Designing a Helical Minibinder for a Luteimonas TfoX/Sxy Family Protein

The site on this TfoX/Sxy family protein from Luteimonas poses a problem of mixed chemistry. Aromatic and methionine side chains lie among lysines and arginines, so a binder must cover nonpolar surface while accommodating positive charge. Each reported change in binding comes from a computed structure and a computed assessment of its interface, not from measurement.

Target sequence: MRTNDNEFLRFVFEQLSALPDLSAADFFGGTGIKAGTAMFAMIMDGTLYFATDEASRQEYVAFGSRRFSYRTKSRLVETKFFEVPAEVLDDRERLAEFAKCAIAVVQATSHARTRGRRKQEG

The starting design, a three-helix binder of 91 residues, is the initial running best: DEAIKMAKKLANSLLDFIDFQADVLFENKKKEDEDLLEDDIEFMRKQFNKLEKQLRKEIRKIDNPETRKRFKKMAKEIKKAFDNLIKELLQ

Folding the sequences together gives this model.
């Protein structure tokens, strides 16, 4: 279970090796993947998800990718993170293109106000 | 040194969690009635509290008093950011 997650994380980082400044950290029962300070991807239960905006989401939907969601007491809460298609994951060039787009999405919406305070203090 | 590393990791995880939840819950707020939003907030609060408890535990392990005080201040600011998120969601 955790052995499979570690092996998958290693594979994902190998596939993303062309991108600079990537790191991983524990996040909400899984793993968040960051470019610098921006979390553009996550691995949840062995599945890789990338952040999307309204425009980039359309291609994921065309592949049949599902949205990452989590259940609260009352309902299913949907996120902007979509399953990376298997065909894309296996193609380093395409994966890098999808990843660069996801990074751009989170950088455009990420504000350094809270994180700038954290950086200055520590 | 181990406590400082872990406290930094937990603090970053809490900040990442706040950013993630802000993104998710504001995107979905326009569709939700008040009862569903309250359950979303309860879930978010429980998850935040678990990590915050761990952060405070690691901060207590820091030997240097000045460093420990700095991390306590950081933890208070993270909590304030979280409380502000809840206030914004309830508006």
């Amino acid at each position: 279970m955790r052995t499979n997650d570690n092996e998958f994380l290693r594979f994902v980082f190998e596939q993303l090796s062309a991108l600079p400044d990537l790191s991983a950290a524990d996040f909400f029962g899984g793993t968040g993947i960051k470019a610098g300070t921006a979390m553009f991807a996550m691995i949840m239960d062995g599945t890789l998800y990338f952040a999307t905006d309204e425009a980039s989401r359309q291609e994921y939907v065309a592949f049949g990718s599902r949205r990452f969601s989590y259940r609260t007491k009352s309902r299913l809460v949907e996120t902007k993170f979509f399953e990376v298609p298997a065909e894309v994951l296996d193609d380093r060039e395409r994966l890098a293109e999808f990843a660069k787009c996801a990074i751009a999405v989170v950088q455009a919406t990420s504000h350094a106000r809270t994180r700038g305070r954290r950086k200055q203090e520590g | 040194d181990e406590a400082i590393k872990m406290a930094k990791k937990l603090a970053n995880s809490l900040l990442d969690f706040i950013d993630f939840q802000a993104d998710v819950l504001f995107e979905n707020k326009k569709k939700e009635d008040e009862d569903l939003l309250e359950d979303d907030i309860e879930f978010m609060r429980k998850q935040f509290n678990k990590l915050e408890k761990q952060l405070r535990k690691e901060i207590r392990k820091i030997d240097n008093p000045e460093t420990r005080k700095r991390f306590k201040k950081m933890a208070k600011e993270i909590k304030k950011a979280f409380d502000n998120l809840i206030k914004e969601l309830l508006q």

Round 1. Arg70Glu reverses a charge in binder helix 3, where the arginine only grazes target Glu121. The substitution is a predicted loss for binding. The glutamate finds no stable partner and the binder shifts, with its Glu27 now pairing with target Arg57. Repulsion from Glu121 may contribute, although so marginal a contact is a weak explanation.

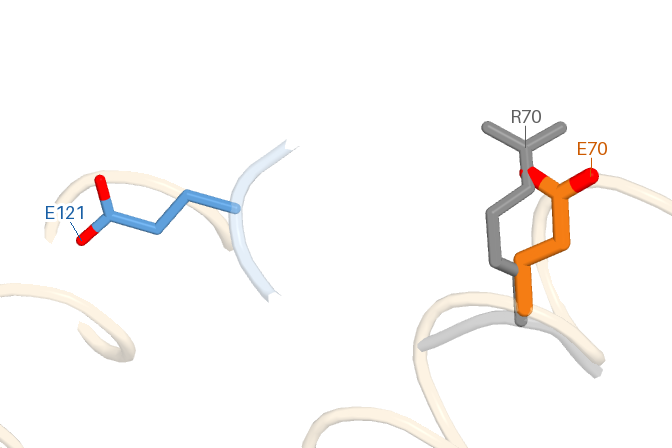
Arg70Glu near target Glu121, with the old side chain gray, the new one orange and target residues blue, as in every close-up. Only one of the repeated predictions is pictured each time, with dashes for its possible hydrogen bonds; the text counts only contacts that most of the models share.

Round 2. Glu77Asp shortens a helix 3 side chain that brushes target Arg117. Against the target, the Asp77 form is predicted to perform on a par with the running best. The aspartate makes no lasting contact, which suggests that the original contributes little. Glu77 is retained.

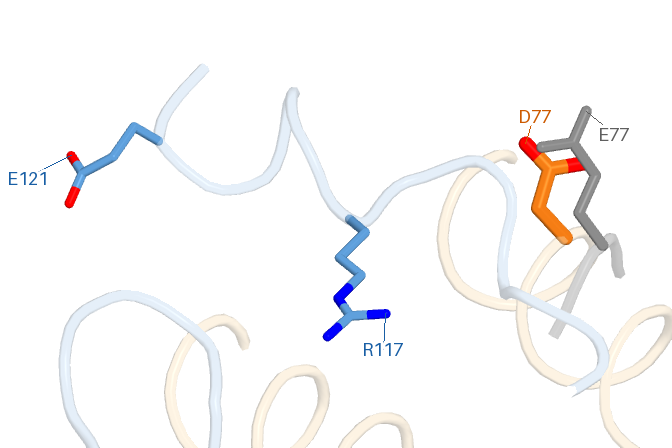
Glu77Asp with target Arg117 and Glu121.

Round 3. Phe20Ser, Asp40Asn and Glu77Leu are made together. Binder Phe20, in helix 1, rests against target Phe27, Met42, Tyr70, Thr79 and Phe81; Asp40, in helix 2, forms a salt bridge with Arg75; and Glu77 brushes Arg117. The variant behaves in prediction as a severely compromised binder, with no reliable placement on the target. Removing a ring from a nonpolar patch is the likeliest cause, but the other substitutions may share the blame.

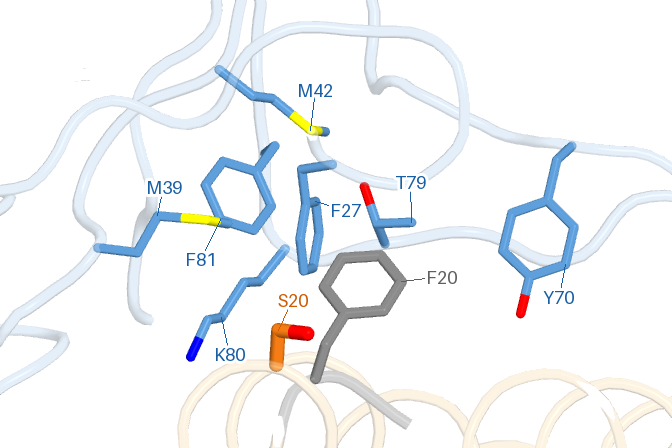
Phe20Ser with target Phe27, Met42, Tyr70, Thr79 and Phe81.

Round 4. Asp23Ile and Phe43Gly replace the helix 1 salt bridge to target Lys80 and the helix 2 ring that contacts target Phe28, Tyr70 and Thr72. The pair is a large predicted loss for binding, and no dependable complex emerges. Isoleucine cannot pair with a charge, while glycine offers no side chain and tends to destabilize helices. Either could be responsible.

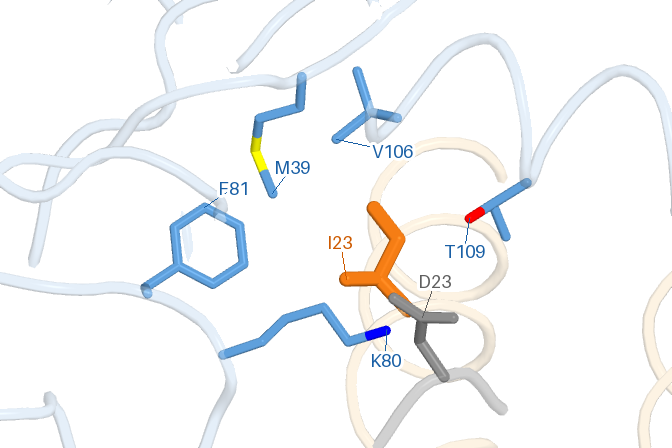
Asp23Ile with target Met39, Lys80 and Phe81.

Round 5. Phe20Met, Glu32Phe and Phe43Glu alter both of those binder rings and the loop residue that pairs with target Arg75. This form is expected to perform worse than the running best, and its position is uncertain. Flexible methionine may be a poor substitute for a flat ring, and glutamate brings charge to an aromatic surface, but the effects cannot be separated.

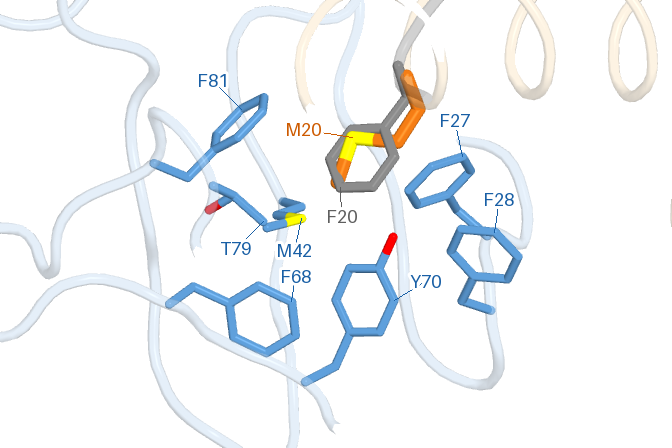
Phe20Met with target Phe27, Met42, Tyr70 and Phe81.

Round 6. Asp19Glu lengthens a helix 1 residue that has no consistent target contact. The variant behaves computationally as a binder equivalent to the running best. Glu19 lies against target Arg113 and Thr114 and makes a backbone hydrogen bond with the former, while binder Leu51 replaces Phe43 and Gln47 against target Phe28. The gains and losses may cancel, and Asp19 stays.

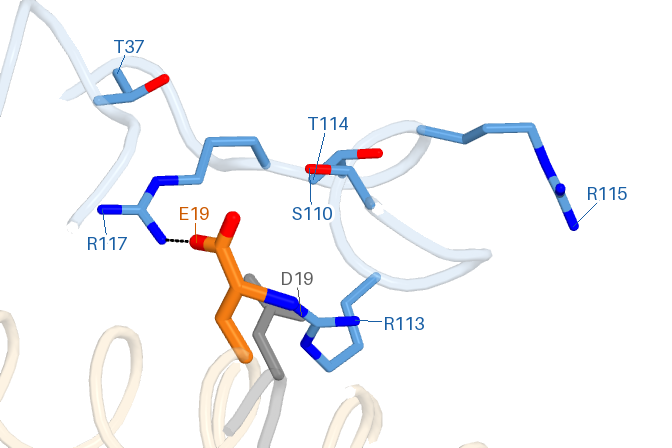
Asp19Glu with target Arg113, Thr114 and Arg117.

Round 7. Ser13Arg, Asp16Glu and Met74Arg are combined. In helix 1, binder Ser13 hydrogen-bonds to the backbone of target Asp26, and Asp16 contacts Phe27 and pairs with Lys34; Met74, in helix 3, has no regular partner. The set is a computed loss for binding, leaving the binder without a well-defined position. Arginine may be too bulky for serine's close approach to the backbone, though no substitution is tested alone.

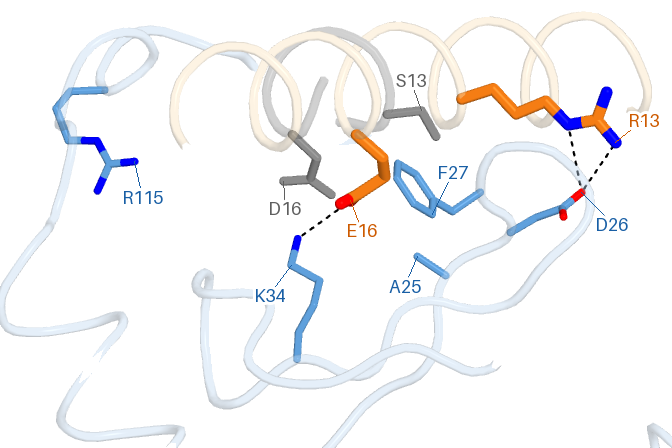
Asp16Glu and Ser13Arg with target Asp26, Phe27 and Lys34.

Round 8. Asp16Lys, Lys31Glu and Glu77Leu change the binder's partner for target Lys34, a helix 1 residue without steady contacts, and the glutamate beside target Arg117. This form is predicted to perform far worse than the running best and cannot be placed reliably. Repulsion between Lys16 and target Lys34 is plausible, but Glu77Leu also appears in the large loss of round 3 and remains suspect.

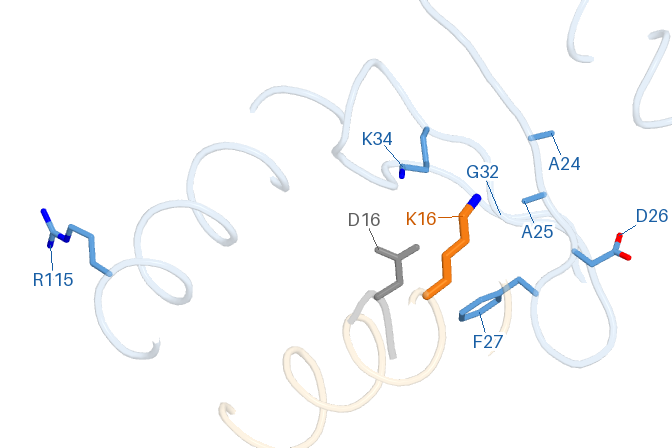
Asp16Lys with target Phe27, Gly32 and Lys34.

Round 9. Glu32Gln and Met74Arg neutralize the binder loop's partner for target Arg75 and add charge at a noncontacting helix 3 position. The variant behaves in the model as a compromised binder. Neither new side chain engages the target, and binder Phe43 leaves target Phe28. The missing salt bridge could matter, but so could Met74Arg, which is shared with round 7.

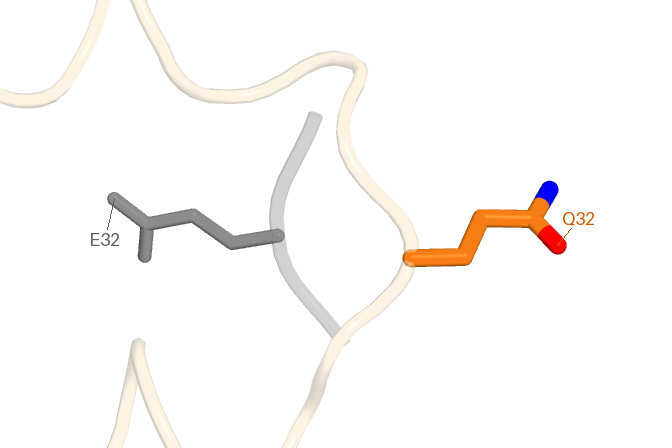
Glu32Gln, with the old binder laid onto the new pose and no target residue near enough to draw.

Round 10. Asp39Glu extends a helix 2 residue that touches and hydrogen-bonds to target Ser74. The substitution is predicted to be binding-neutral. The binder shifts, and Glu39 adds hydrogen bonds to target Thr72 and the backbone of Lys73 and Ser74, while binder Phe43 and Gln47 part from target Phe28. Exposed hydrogen bonds compete with water, which may limit their value. Asp39 is kept.

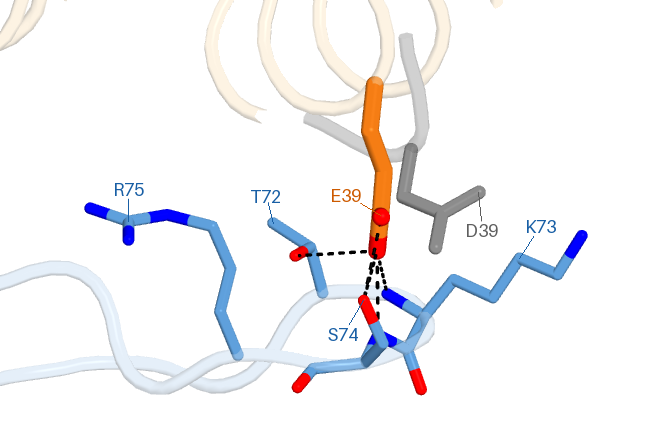
Asp39Glu with target Thr72, Lys73 and Ser74.

Round 11. Leu15Trp and Glu34Arg replace a helix 1 leucine lying against target Arg118 and a helix 2 glutamate with no stable contact. This form is predicted to perform better than the running best, and both substitutions are carried forward. Trp15 settles against target Arg117 and binder Phe26 gains contact with Arg113, while Arg34 has no partner. An indole ring suits an arginine side chain, so tryptophan is the more obvious contributor, though its effect is not isolated. Binder Phe43 again leaves target Phe28, so that contact appears dispensable.

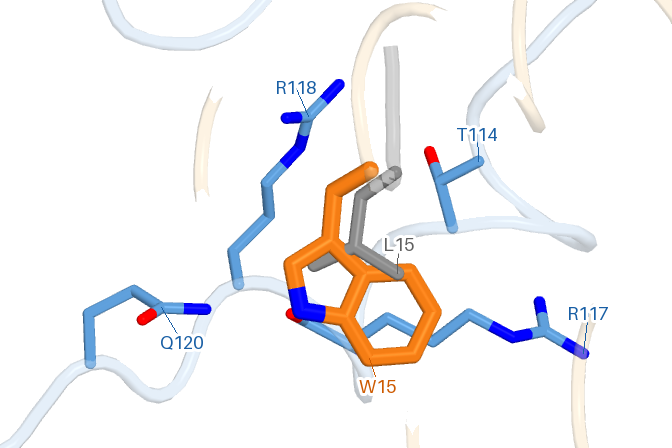
Leu15Trp with target Thr114, Arg117 and Arg118.

Round 12. Lys8Ser and Asp19Asn remove charges from helix 1, where Lys8 has no steady partner and Asp19 now skims target Thr114. The variant behaves in prediction as a compromised binder. Ser8 remains out of contact, Asn19 only grazes target Ala112 and Arg115, and binder Phe26 loses Arg113. Since glutamate is tolerated at position 19, negative charge may suit this arginine-rich region, although serine could also weaken the helix.

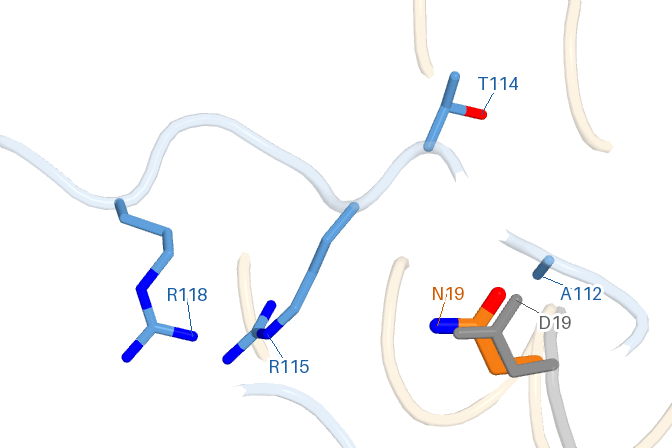
Asp19Asn with target Ala112, Thr114 and Arg115.

Round 13. Ala22Leu, Leu36Glu and Phe43Ile alter binder residues that contact target Arg113, Arg75, and Tyr70 with Thr72, respectively. Together they are a predicted loss for binding. Leu22 keeps its contact and Glu36 gains a salt bridge with Arg75, but Ile43 no longer reaches Tyr70. Binder Gln21 also loses its hydrogen bond to Tyr70, and Val24 leaves target Thr79. Poorer packing around the tyrosine probably outweighs the new ion pair.

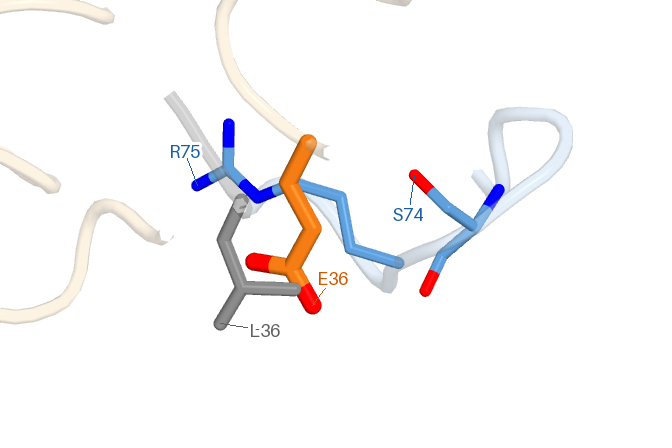
Leu36Glu with target Ser74 and Arg75.

Round 14. Asp23Gln, Asp40Leu and Met74Arg replace the binder aspartates paired with target Lys80 and Arg75, along with the noncontacting methionine. This form is expected to perform worse than the running best. Gln23 hydrogen-bonds to Lys80, Leu40 meets target Tyr70 and Val77, and Arg74 reaches Glu121. New salt bridges form elsewhere but apparently do not compensate for the original ones. Met74Arg again clouds the attribution.

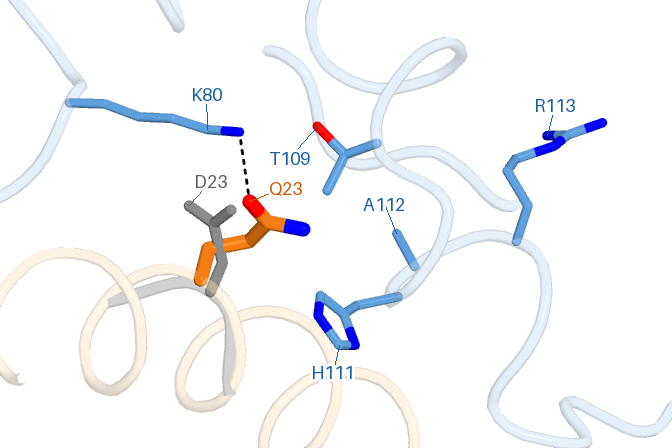
Asp23Gln with target Lys80, Thr109 and Arg113.

Round 15. Phe17Asp, Phe20Leu and Leu36Gln change the helix 1 ring on target Phe28, the ring in the nonpolar patch, and the leucine on target Arg75. The variant behaves computationally as a severely compromised binder, with no trustworthy bound arrangement. Every substitution at position 20 has accompanied this uncertainty, suggesting a need for the ring, although placing aspartate beside Phe28 could be costly too.

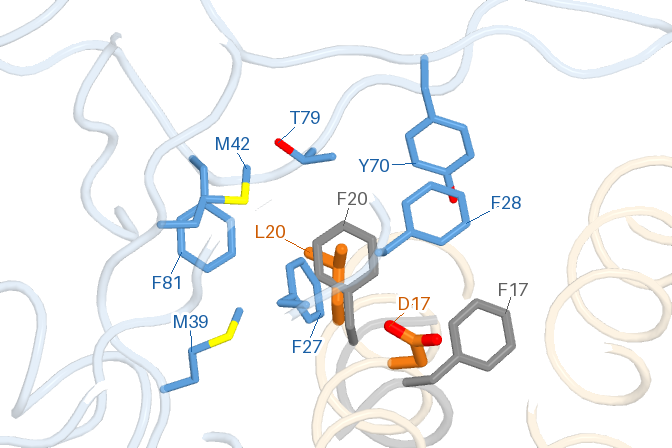
Phe20Leu and Phe17Asp with target Phe27, Phe28, Met42 and Tyr70.

Round 16. Asp16Met, Glu32Val and Asp35Lys are made together. Binder Asp16 contacts target Phe27 and pairs with Lys34, whereas Glu32 and the helix 2 residue Asp35 have no steady partners in the running best. The set is a predicted gain for binding and is carried forward. Met16 gives up the salt bridge but spreads across target Ala25, Phe27, Gly32, Lys34 and Met39; Val32 only skims Arg75, and Lys35 makes no lasting contact. Position 16 seems to favor nonpolar packing, consistent with the losses accompanying both glutamate and lysine, though methionine cannot be credited alone.

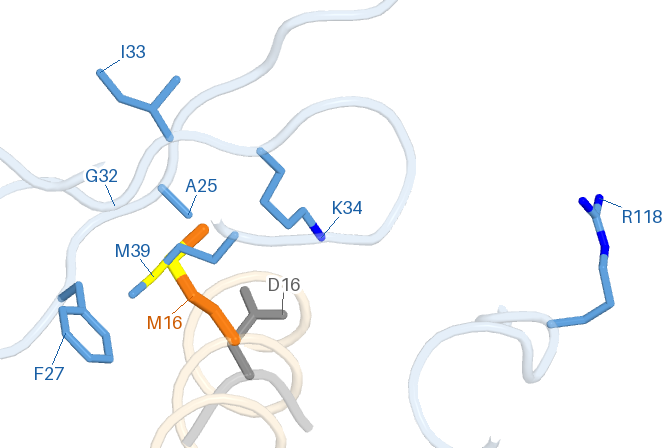
Asp16Met with target Ala25, Phe27, Gly32, Lys34 and Met39.

Round 17. Leu36Ala trims the helix 2 side chain that lies against target Arg75. The Ala36 form is predicted to perform better than the running best and is adopted. Alanine itself scarcely meets target Ser74 and Arg75, but binder Asn28 and Val32 now close against the arginine, even as Lys35 approaches the like charge of target Lys73. The smaller residue probably makes room for its neighbors, which the larger glutamate and glutamine tried earlier would not do.

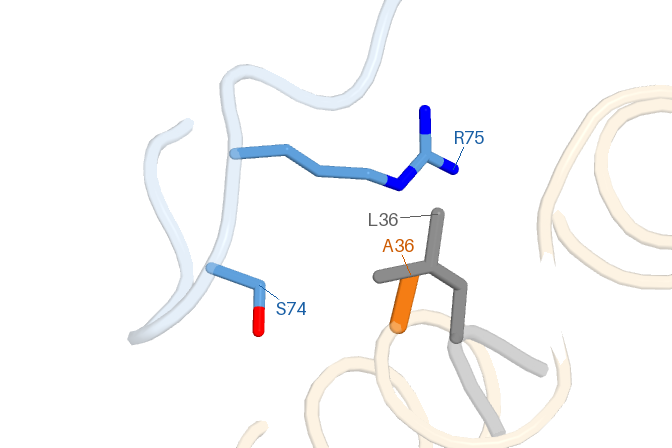
Leu36Ala with target Ser74 and Arg75.

The best design overall carries Leu15Trp, Asp16Met, Glu32Val, Glu34Arg, Asp35Lys and Leu36Ala. It is predicted to bind far better than the start, through a confidently modelled interface.

Final sequence: DEAIKMAKKLANSLWMFIDFQADVLFENKKKVDRKALEDDIEFMRKQFNKLEKQLRKEIRKIDNPETRKRFKKMAKEIKKAFDNLIKELLQ

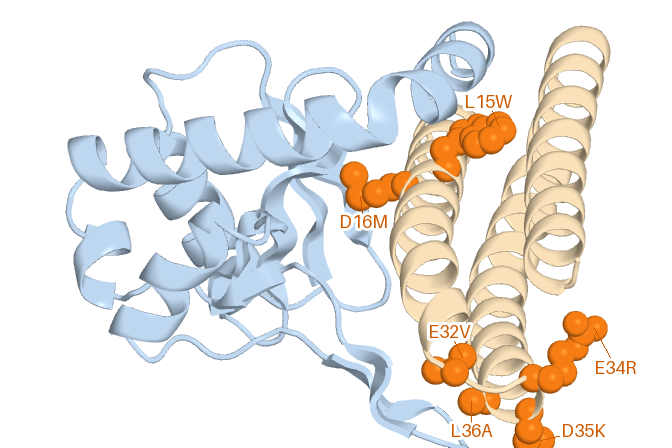
The final complex, with the target pale blue, the binder pale orange and the side chains that differ from the start as orange spheres.

The predictions favor a nonpolar center on the binder. Phe20 covers target Phe27, Met39, Met42, Tyr70, Thr79 and Phe81, supported by Phe17 against Phe27 and Phe28 and by Phe43 against Tyr70 and Thr72. Position 16 appears to suit a flexible nonpolar chain such as methionine, and position 15 a broad ring against target Arg117.

Around this center, the favored design keeps binder Asp23 paired with target Lys80 and Asp40 with Arg75, while Ser13, Gln21 and Asp39 hydrogen-bond to the Asp26 backbone, Tyr70 and Ser74, respectively. Position 36 does best when small, the one gain traced to a single substitution.

The predictions disfavor replacing the central rings, removing the paired aspartates, or introducing lysine at position 16 or arginine at 13 or 74, although these cautions all rest on combined substitutions. Glutamate at binder position 70 is unfavorable by itself, and longer acidic side chains at 19 and 39 add contacts without a predicted benefit.